# Mutating a minibinder against N-alpha-acetyltransferase 20

The target is N-alpha-acetyltransferase 20 from Protostomia.

Target sequence: MICSNLTMSHWPEYFQVAESPSGEIMGYIMGKAEGQGENWHGHITALTVSPNYRRLGLAAMLIEFLEKVSEKKQAYFVDLFVRVSNKVAIKMYQQLGYIVYRTVLEYYNGNPDEDAFDMRKALSRDVKKKSVIPLTHPVRPEEID

Starting binder sequence: MSPEEKFVADARQLAAEAEELGLDEGGNEPTEKQLAVLYRMKAQRVGLEAEAAEVEAELRRSNSEEAREELAYIRVLIKIIDHRLAHAGIQ

Structure prediction before any mutation:
Amino acid sequence: MICSNLTMSHWPEYFQVAESPSGEIMGYIMGKAEGQGENWHGHITALTVSPNYRRLGLAAMLIEFLEKVSEKKQAYFVDLFVRVSNKVAIKMYQQLGYIVYRTVLEYYNGNPDEDAFDMRKALSRDVKKKSVIPLTHPVRPEEID
Amino acid sequence: MSPEEKFVADARQLAAEAEELGLDEGGNEPTEKQLAVLYRMKAQRVGLEAEAAEVEAELRRSNSEEAREELAYIRVLIKIIDHRLAHAGIQ
């Protein structure tokens, strides 16, 4: 399943690219570390897998890479935003251990605007899993830390 | 600014644009707001091409590994932008 000829670029630490031997983009992940105190976490800013390379487990590999970098940085959790309508991505993240932590109202601009789910996965530093107890109410984008 | 710092800044700018654009769900035409982001990515691409040209000239003079690595990273960013633009049907 994993392509043995996959070329990965990884500069900066939260940036990883999978290229075919011919130099085609197979997929990439972009992220950052952010937050203070117990909100110190890794954030998936972007994840793309080219249609020609889907169903090869590449998305899981790229996410695992970012999770490992986040563990090394002593993060408590990893999070991401996803459109509430993107059921395929939501299901994929749930299968990888992410949960819907909260809804962020009108996070994505459009006509109409669209809500995001803020999805989280606790890392080993969050021993008591405090970071993944879901909020009981939605939030506005300006309320995000 | 060091080449690493410049790449980090460029990568962060691209990542912020990609997050604003959202995950690509396929098949749909971009909204006006998504088009604005895509054209900002296209503008960033022009700057990256200029940077690549400068680094290529430096690489020819110095044959340094640092210049080679810098060029490779700039080209990856350009490929990522091209991938997003092509998926949205933008030349």

Nothing here was measured in an experiment: all structures and binding effects are computational predictions.

## Helices 1 and 3 and their surroundings

R84E/H87M in the binder, compared with the starting design, produces tighter predicted binding. On helix 3, Arg84 only grazes target Tyr28, whereas Glu84 hydrogen bonds to it. His87 has no lasting partner, while Met87 rests against target Pro51. A carboxylate suits a tyrosine hydroxyl and methionine suits a nonpolar ring, so either change could contribute. This mutant becomes the current lead.

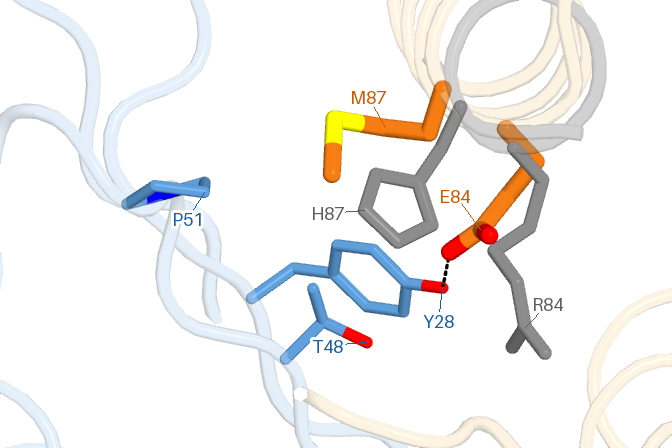
R84E/H87M beside target Tyr28, Thr48 and Pro51, with old side chains in gray, new ones in orange and target residues in blue. The close-ups each come from a single predicted structure, whose polar contacts are dashed; some don't hold up in repeat predictions, and the text doesn't count them.

As for A18L/E69R, this mutant is predicted to bind far more tightly than the current lead. Ala18 on helix 1 hardly reaches the target, but Leu18 fits against its Tyr28, Met30 and Ala46. On helix 3, Arg69 gives up the hydrogen bond that Glu69 makes to target His10. Filling a hydrophobic gap plausibly outweighs that loss, although neither mutation is tested alone. Both are carried forward.

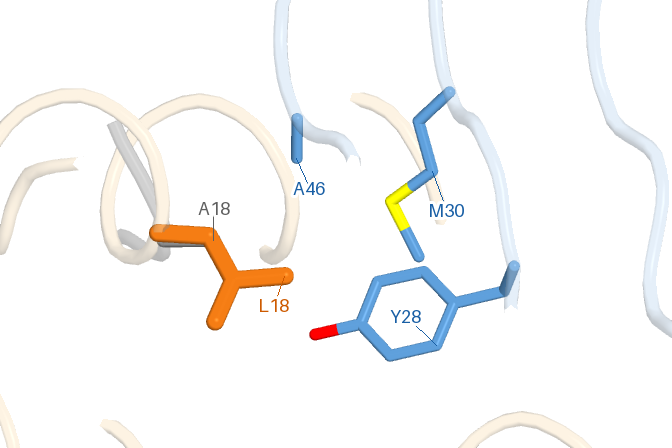
A18L beside target Tyr28, Met30 and Ala46.

With E4G/K79S, the binder likely ranks far below the current lead. Lys79 on helix 3 forms a salt bridge with target Glu19, hydrogen bonds to the backbone of target Gly23 and lies against target Ile25. The short, neutral serine keeps only the Ile25 contact. On helix 1, Gly4 loses the packing of Glu4 against target Pro12, and may also loosen the helix.

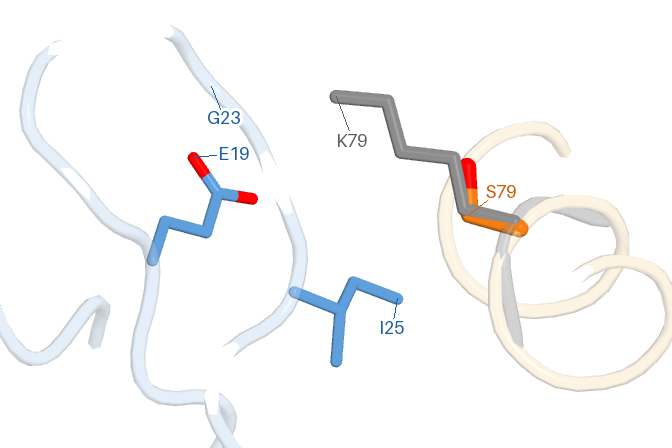
K79S with target Glu19, Gly23 and Ile25.

E4K/Y73L likely disfavors complex formation. Binder Glu4 and Tyr73 both touch target Pro12, and neither replacement does: Lys4 meets target His10, while Leu73 on helix 3 sits among target Leu6, His10 and Trp11. Binder Phe7 also parts from target Phe15. The new contacts seem a poor exchange for the original packing, and the lead is unchanged.

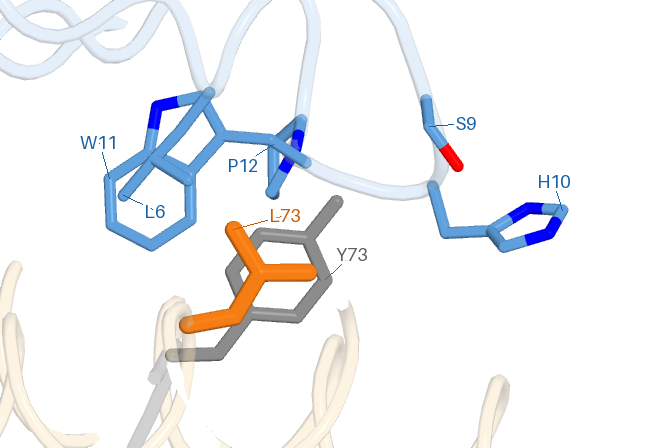
Y73L among target Leu6, His10, Trp11 and Pro12.

As a result of L18M/K79S, much predicted affinity is lost. The mutant cannot be placed reliably on the target, so its contacts are unknown. It alters the leucine beside target Tyr28, Met30 and Ala46 and again removes the charge that pairs with target Glu19. The recurrence of K79S casts suspicion on it without clearing L18M.

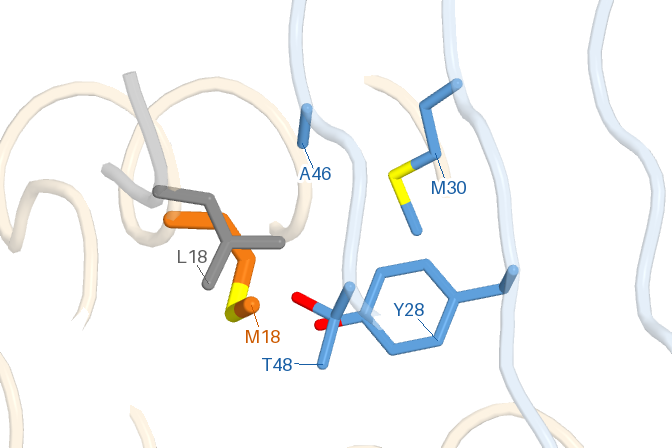
L18M with target Tyr28, Met30, Ala46 and Thr48.

The short version for E70W: likely much worse binding. Neither glutamate nor tryptophan at this helix 3 position keeps in touch with the target. Elsewhere, binder Phe7, Val8 and Ala15 lose packing, while binder Glu19 gains a hydrogen bond to target Tyr107. Local contacts do not explain the result; the bulky ring may disturb the binder itself.

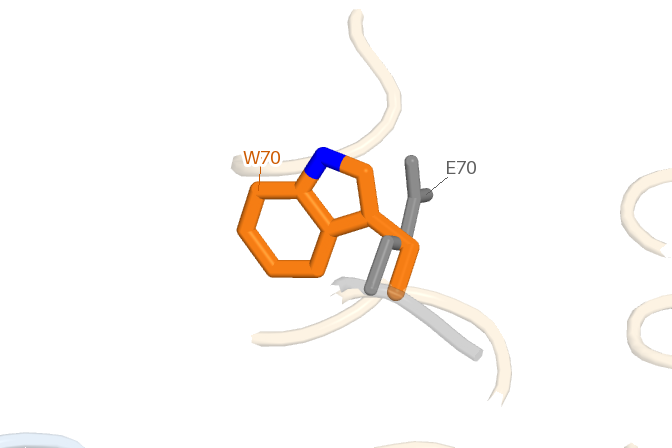
E70W, with no target residue close enough to draw.

R12K/D24Q, compared with the current lead, produces looser predicted binding. Position 12 on helix 1 has no steady partner before or after. In the following loop, Asp24 merely brushes target Asn86, while Gln24 touches target Arg83 and hydrogen bonds to target Ser85. However, the backbone hydrogen bond from binder Leu21 to target Arg83 disappears, along with some packing elsewhere, which may cancel the local gain. The pair is dropped.

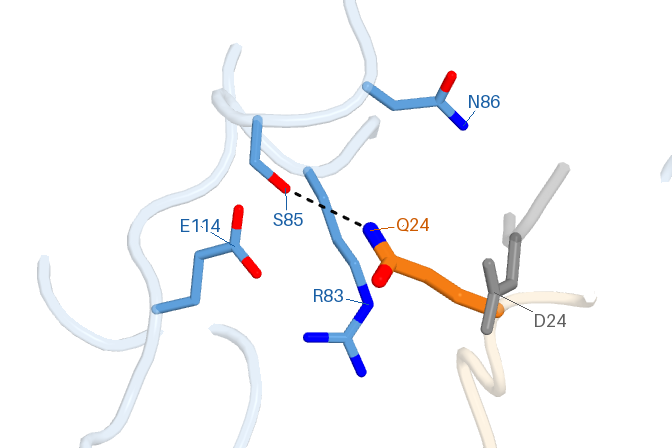
D24Q near target Arg83, Ser85 and Asn86.

## Helix 1 opposite target Glu13 and Met30

Turning to A11K, the binder is predicted to hold the target more tightly. Ala11 only skims target Met30. Lys11 stretches along target Phe15 and Met30, forms a salt bridge with target Glu13, and hydrogen bonds to the target backbone at Glu13 and Gly31. Lysine appears to suit the site because its hydrocarbon stem can cover nonpolar surface while its charged tip reaches oxygen atoms. Binder Arg12 now pairs with target Glu13 too. A11K joins the current lead.

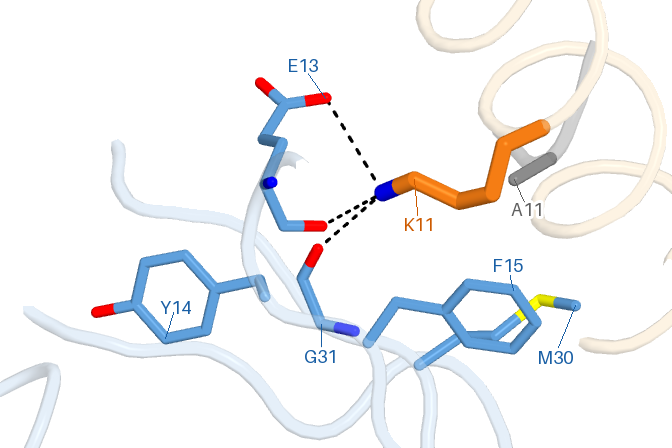
A11K with target Glu13, Phe15, Met30 and Gly31.

With R12Q/L14M, the binder likely falls far below the current lead. Neutral Gln12 loses the salt bridge to target Glu13, and Met14 fails to reproduce the contact of Leu14 with target Met30. Binder Lys11 also loses its hydrogen bond to the Glu13 backbone. Polar and nonpolar contacts go together, so the damage cannot be assigned to either mutation.

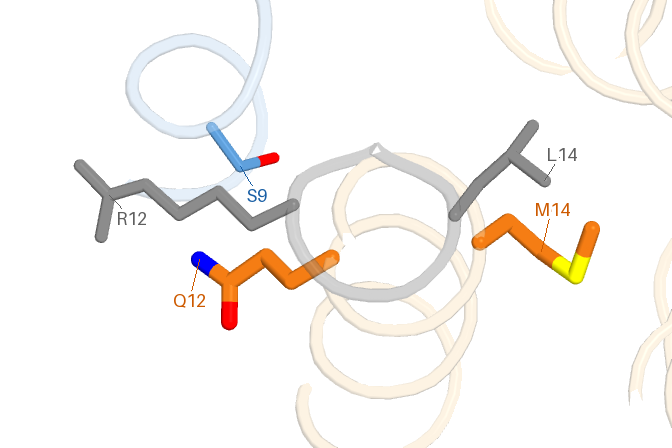
R12Q/L14M near target Ser9, with the old binder laid onto the new pose.

## Side chains facing the target's strands and loops

E25G/E84Q likely disfavors complex formation strongly. In the current lead, loop residue Glu25 leans on target Val88, a contact that glycine abandons. Binder Glu84 hydrogen bonds to target Tyr28 and Thr48, whereas Gln84 retains only the Tyr28 bond. An amide may bridge these hydroxyls less well than a carboxylate, and glycine may make the loop too mobile.

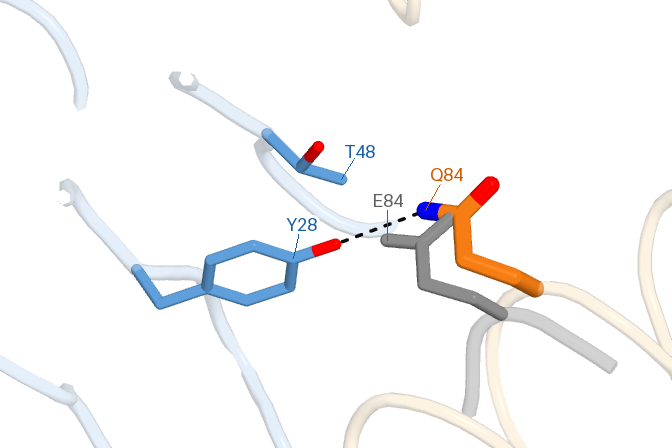
E84Q beside target Tyr28 and Thr48.

Through K79R, a great deal of predicted affinity is lost. Yet Arg79 keeps the salt bridge to target Glu19, the hydrogen bond to target Gly23 and the packing against target Ile25. Binder His83 does slip off Ile25, but the contacts hardly explain so large a drop. Preserving the charge is evidently not enough.

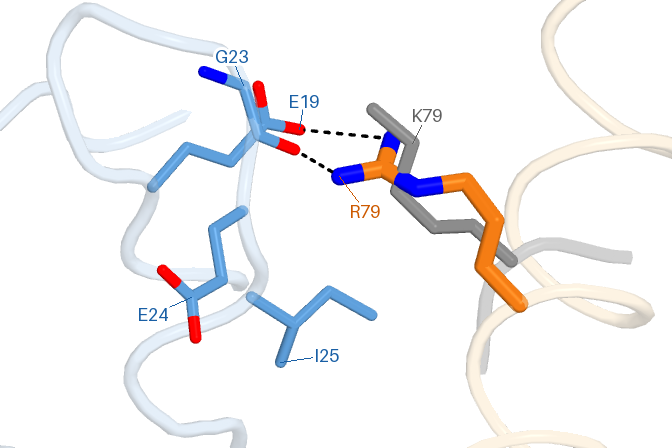
K79R with target Glu19, Gly23, Glu24 and Ile25.

In brief, E25Y/K79L likely means much worse binding. No trustworthy arrangement of the complex emerges. Leucine cannot supply the charge or hydrogen bond that Lys79 offers target Glu19 and Gly23, which is a reasonable suspect, but a large ring in the binder loop near target Val88 could also interfere.

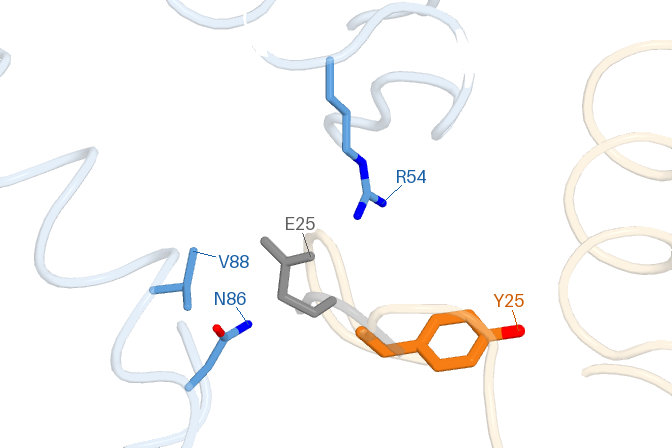
E25Y near target Arg54, Asn86 and Val88.

E19Y, set against the current lead, produces far looser predicted binding. The binder's own Glu19, on helix 1, hydrogen bonds to target His43 and nestles against both it and target Thr45. With tyrosine, the binder's placement is uncertain, so a poor fit of the large, neutral ring is only an inference.

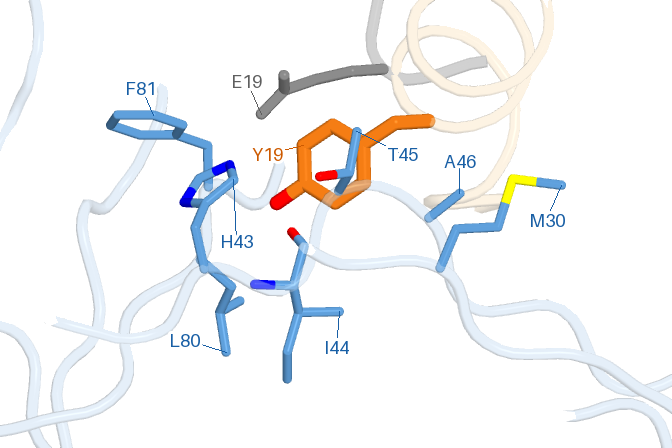
E19Y laid onto the earlier design's pose, near target His43, Thr45 and Phe81.

As for V76Y, the binder is expected to hold the target far more loosely. Val76 on helix 3 tucks against target Trp11, Phe15 and Val17, a hydrophobic cluster well matched to a compact side chain. Tyrosine may simply be too big, though there is no dependable model of this complex to show a clash.

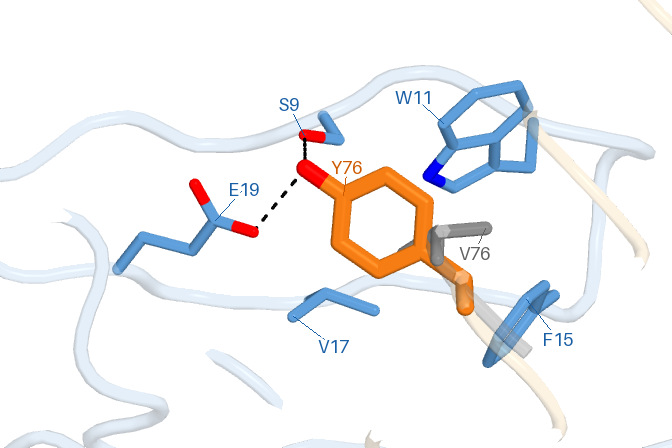
V76Y among target Trp11, Phe15 and Val17.

With E19Q, the binder likely ranks far beneath the current lead. Gln19 still touches target Thr45, but it leaves target His43 and hydrogen bonds to target Tyr107 instead. Because glutamine is almost the same size as glutamate, this single mutation suggests that the carboxylate and its partnership with His43 matter. The lead keeps Glu19.

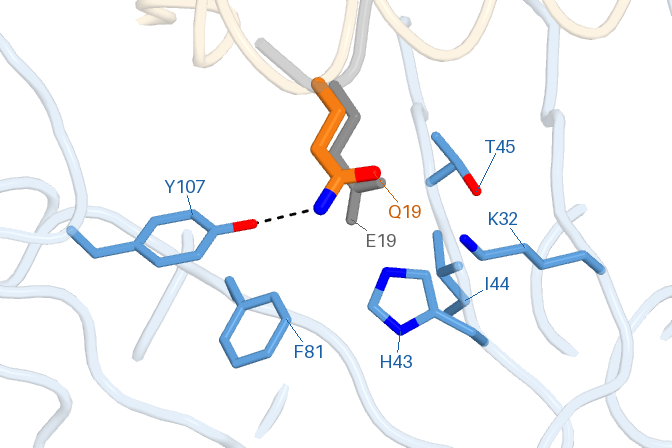
E19Q with target His43, Thr45 and Tyr107.

T31S/H83L likely favors complex formation. His83 on helix 3 contacts only target Ile25, while Leu83 spans target Ile25, Tyr28 and Ser50, and binder Glu84 and Met87 settle against target Thr48. In the binder loop, Thr31 grazes target Asn109 and Gly110, and Ser31 has no regular partner. Better nonpolar packing along helix 3 is the natural reading, although H83L is not isolated and binder Ala15 loses some contact. Both mutations enter the current lead.

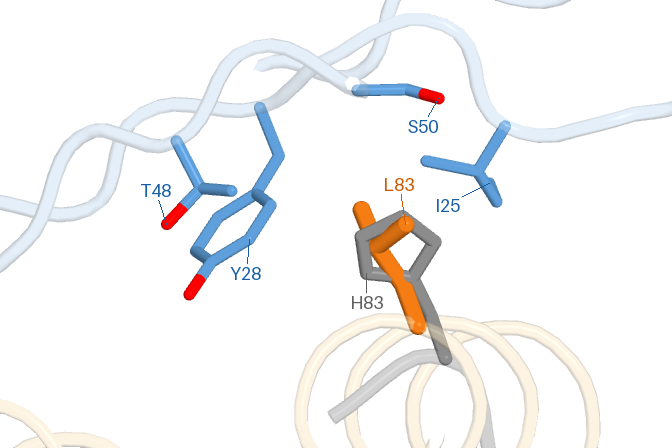
H83L beside target Ile25, Tyr28, Thr48 and Ser50.

As a result of R12M/E19K, predicted affinity is lost. Met12 forfeits the salt bridge to target Glu13. Lys19 reverses the charge, loses the hydrogen bond to target His43 and only brushes target Thr45, Tyr107 and Tyr108. New packing elsewhere, including binder Gln34 against target Arg83, apparently does not compensate, and the lead stands.

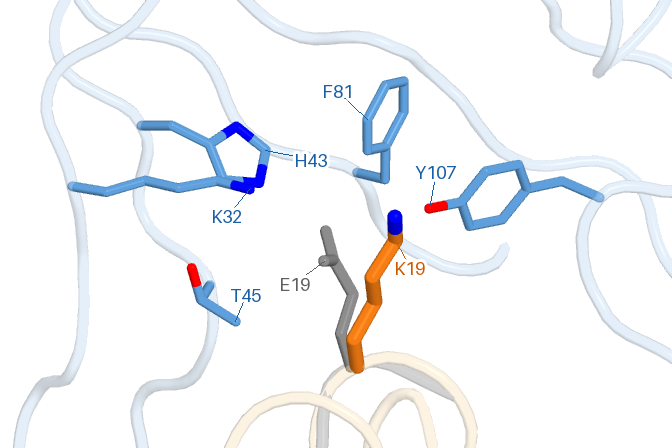
E19K near target His43, Thr45 and Tyr107.

## The loop after helix 1 and the middle of helix 3

The short version for E20A/L23E: likely far worse binding. Loop residue Leu23 covers target Ala46 and Leu47 and makes a backbone hydrogen bond to target Asn86; Glu23 keeps none of this. The binder docks differently, and position 20, formerly skimming target Arg83 and Tyr108, now makes a backbone hydrogen bond to target Arg54. The cost of burying a charge against nonpolar residues may drive the move, though E20A could contribute.

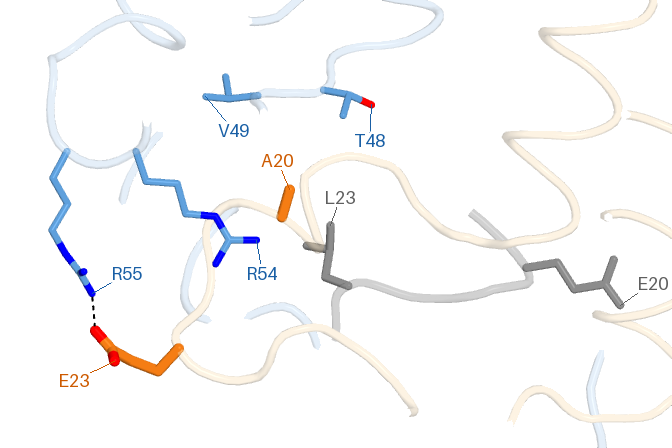
E20A/L23E near target Thr48, Val49, Arg54 and Arg55, with the old binder laid onto the new pose.

I74T, compared with the current lead, produces much looser predicted binding. Neither side chain at this helix 3 position engages the target steadily, yet the binder shifts. Its Glu4 and Phe7 leave target Pro12, Phe7 also leaves target Trp11, and Tyr73 picks up target Leu6. Ile74 may support the binder's fold in a way that the smaller, more polar threonine cannot.

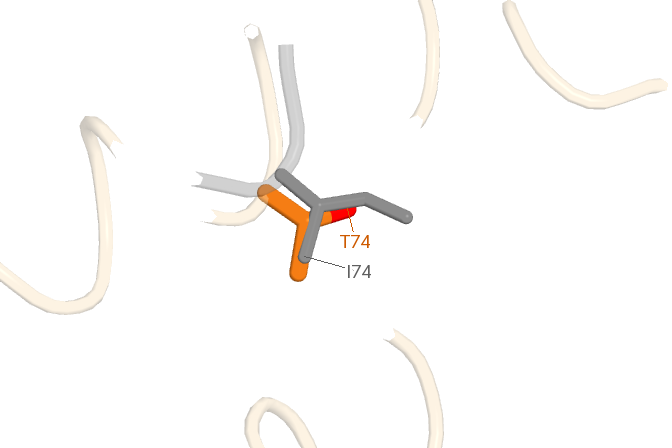
I74T, with no target residue near enough to show.

## The interface as a whole

The best design is the lead that emerges from T31S/H83L. It carries A11K/A18L/T31S/E69R/H83L/R84E/H87M and is predicted to bind far better than the starting design.

Final binder sequence: MSPEEKFVADKRQLAAELEELGLDEGGNEPSEKQLAVLYRMKAQRVGLEAEAAEVEAELRRSNSEEARRELAYIRVLIKIIDLELAMAGIQ

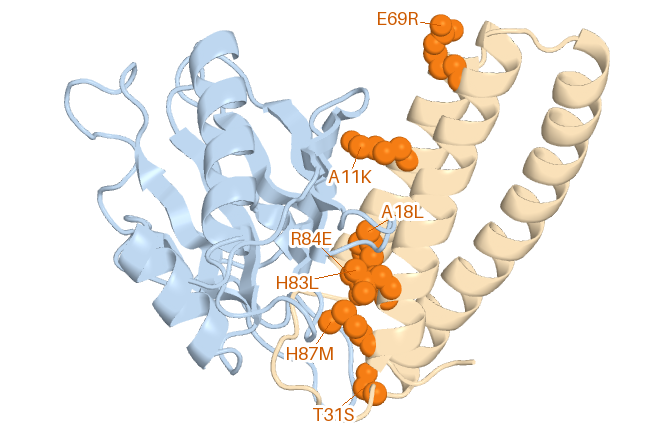
The whole final complex, with the target in pale blue, the binder in pale orange and side chains that differ from the start as orange spheres.

The predictions favor a hydrophobic face built from well-sized side chains on helices 1 and 3. Binder Phe7, Tyr73, Val76, Leu77 and Ile80 cover the patch formed by target Trp11, Pro12 and Phe15. Binder Leu14, Leu18 and loop residue Leu23 follow target Tyr28, Met30, Ala46 and Leu47, while binder Leu83 and Met87 extend the packing to target Ile25 and Pro51.

Around that face, they favor specific charged partners: binder Lys11 and Arg12 for target Glu13, binder Glu19 for target His43, binder Lys79 for target Glu19 and Gly23, and binder Glu84 for target Tyr28 and Thr48. Support is most direct at binder positions 11, 19, 76 and 79, where single mutations isolate the effect; the other preferences rest on paired mutations or modelled contacts.

The predictions argue against tyrosine at binder positions 19 and 76 and, less directly, against a charge at 23. They also warn against assuming that mild substitutions such as E19Q and K79R are safe, or that binder Glu70 and Ile74 are free to change because they lack steady contact with the target.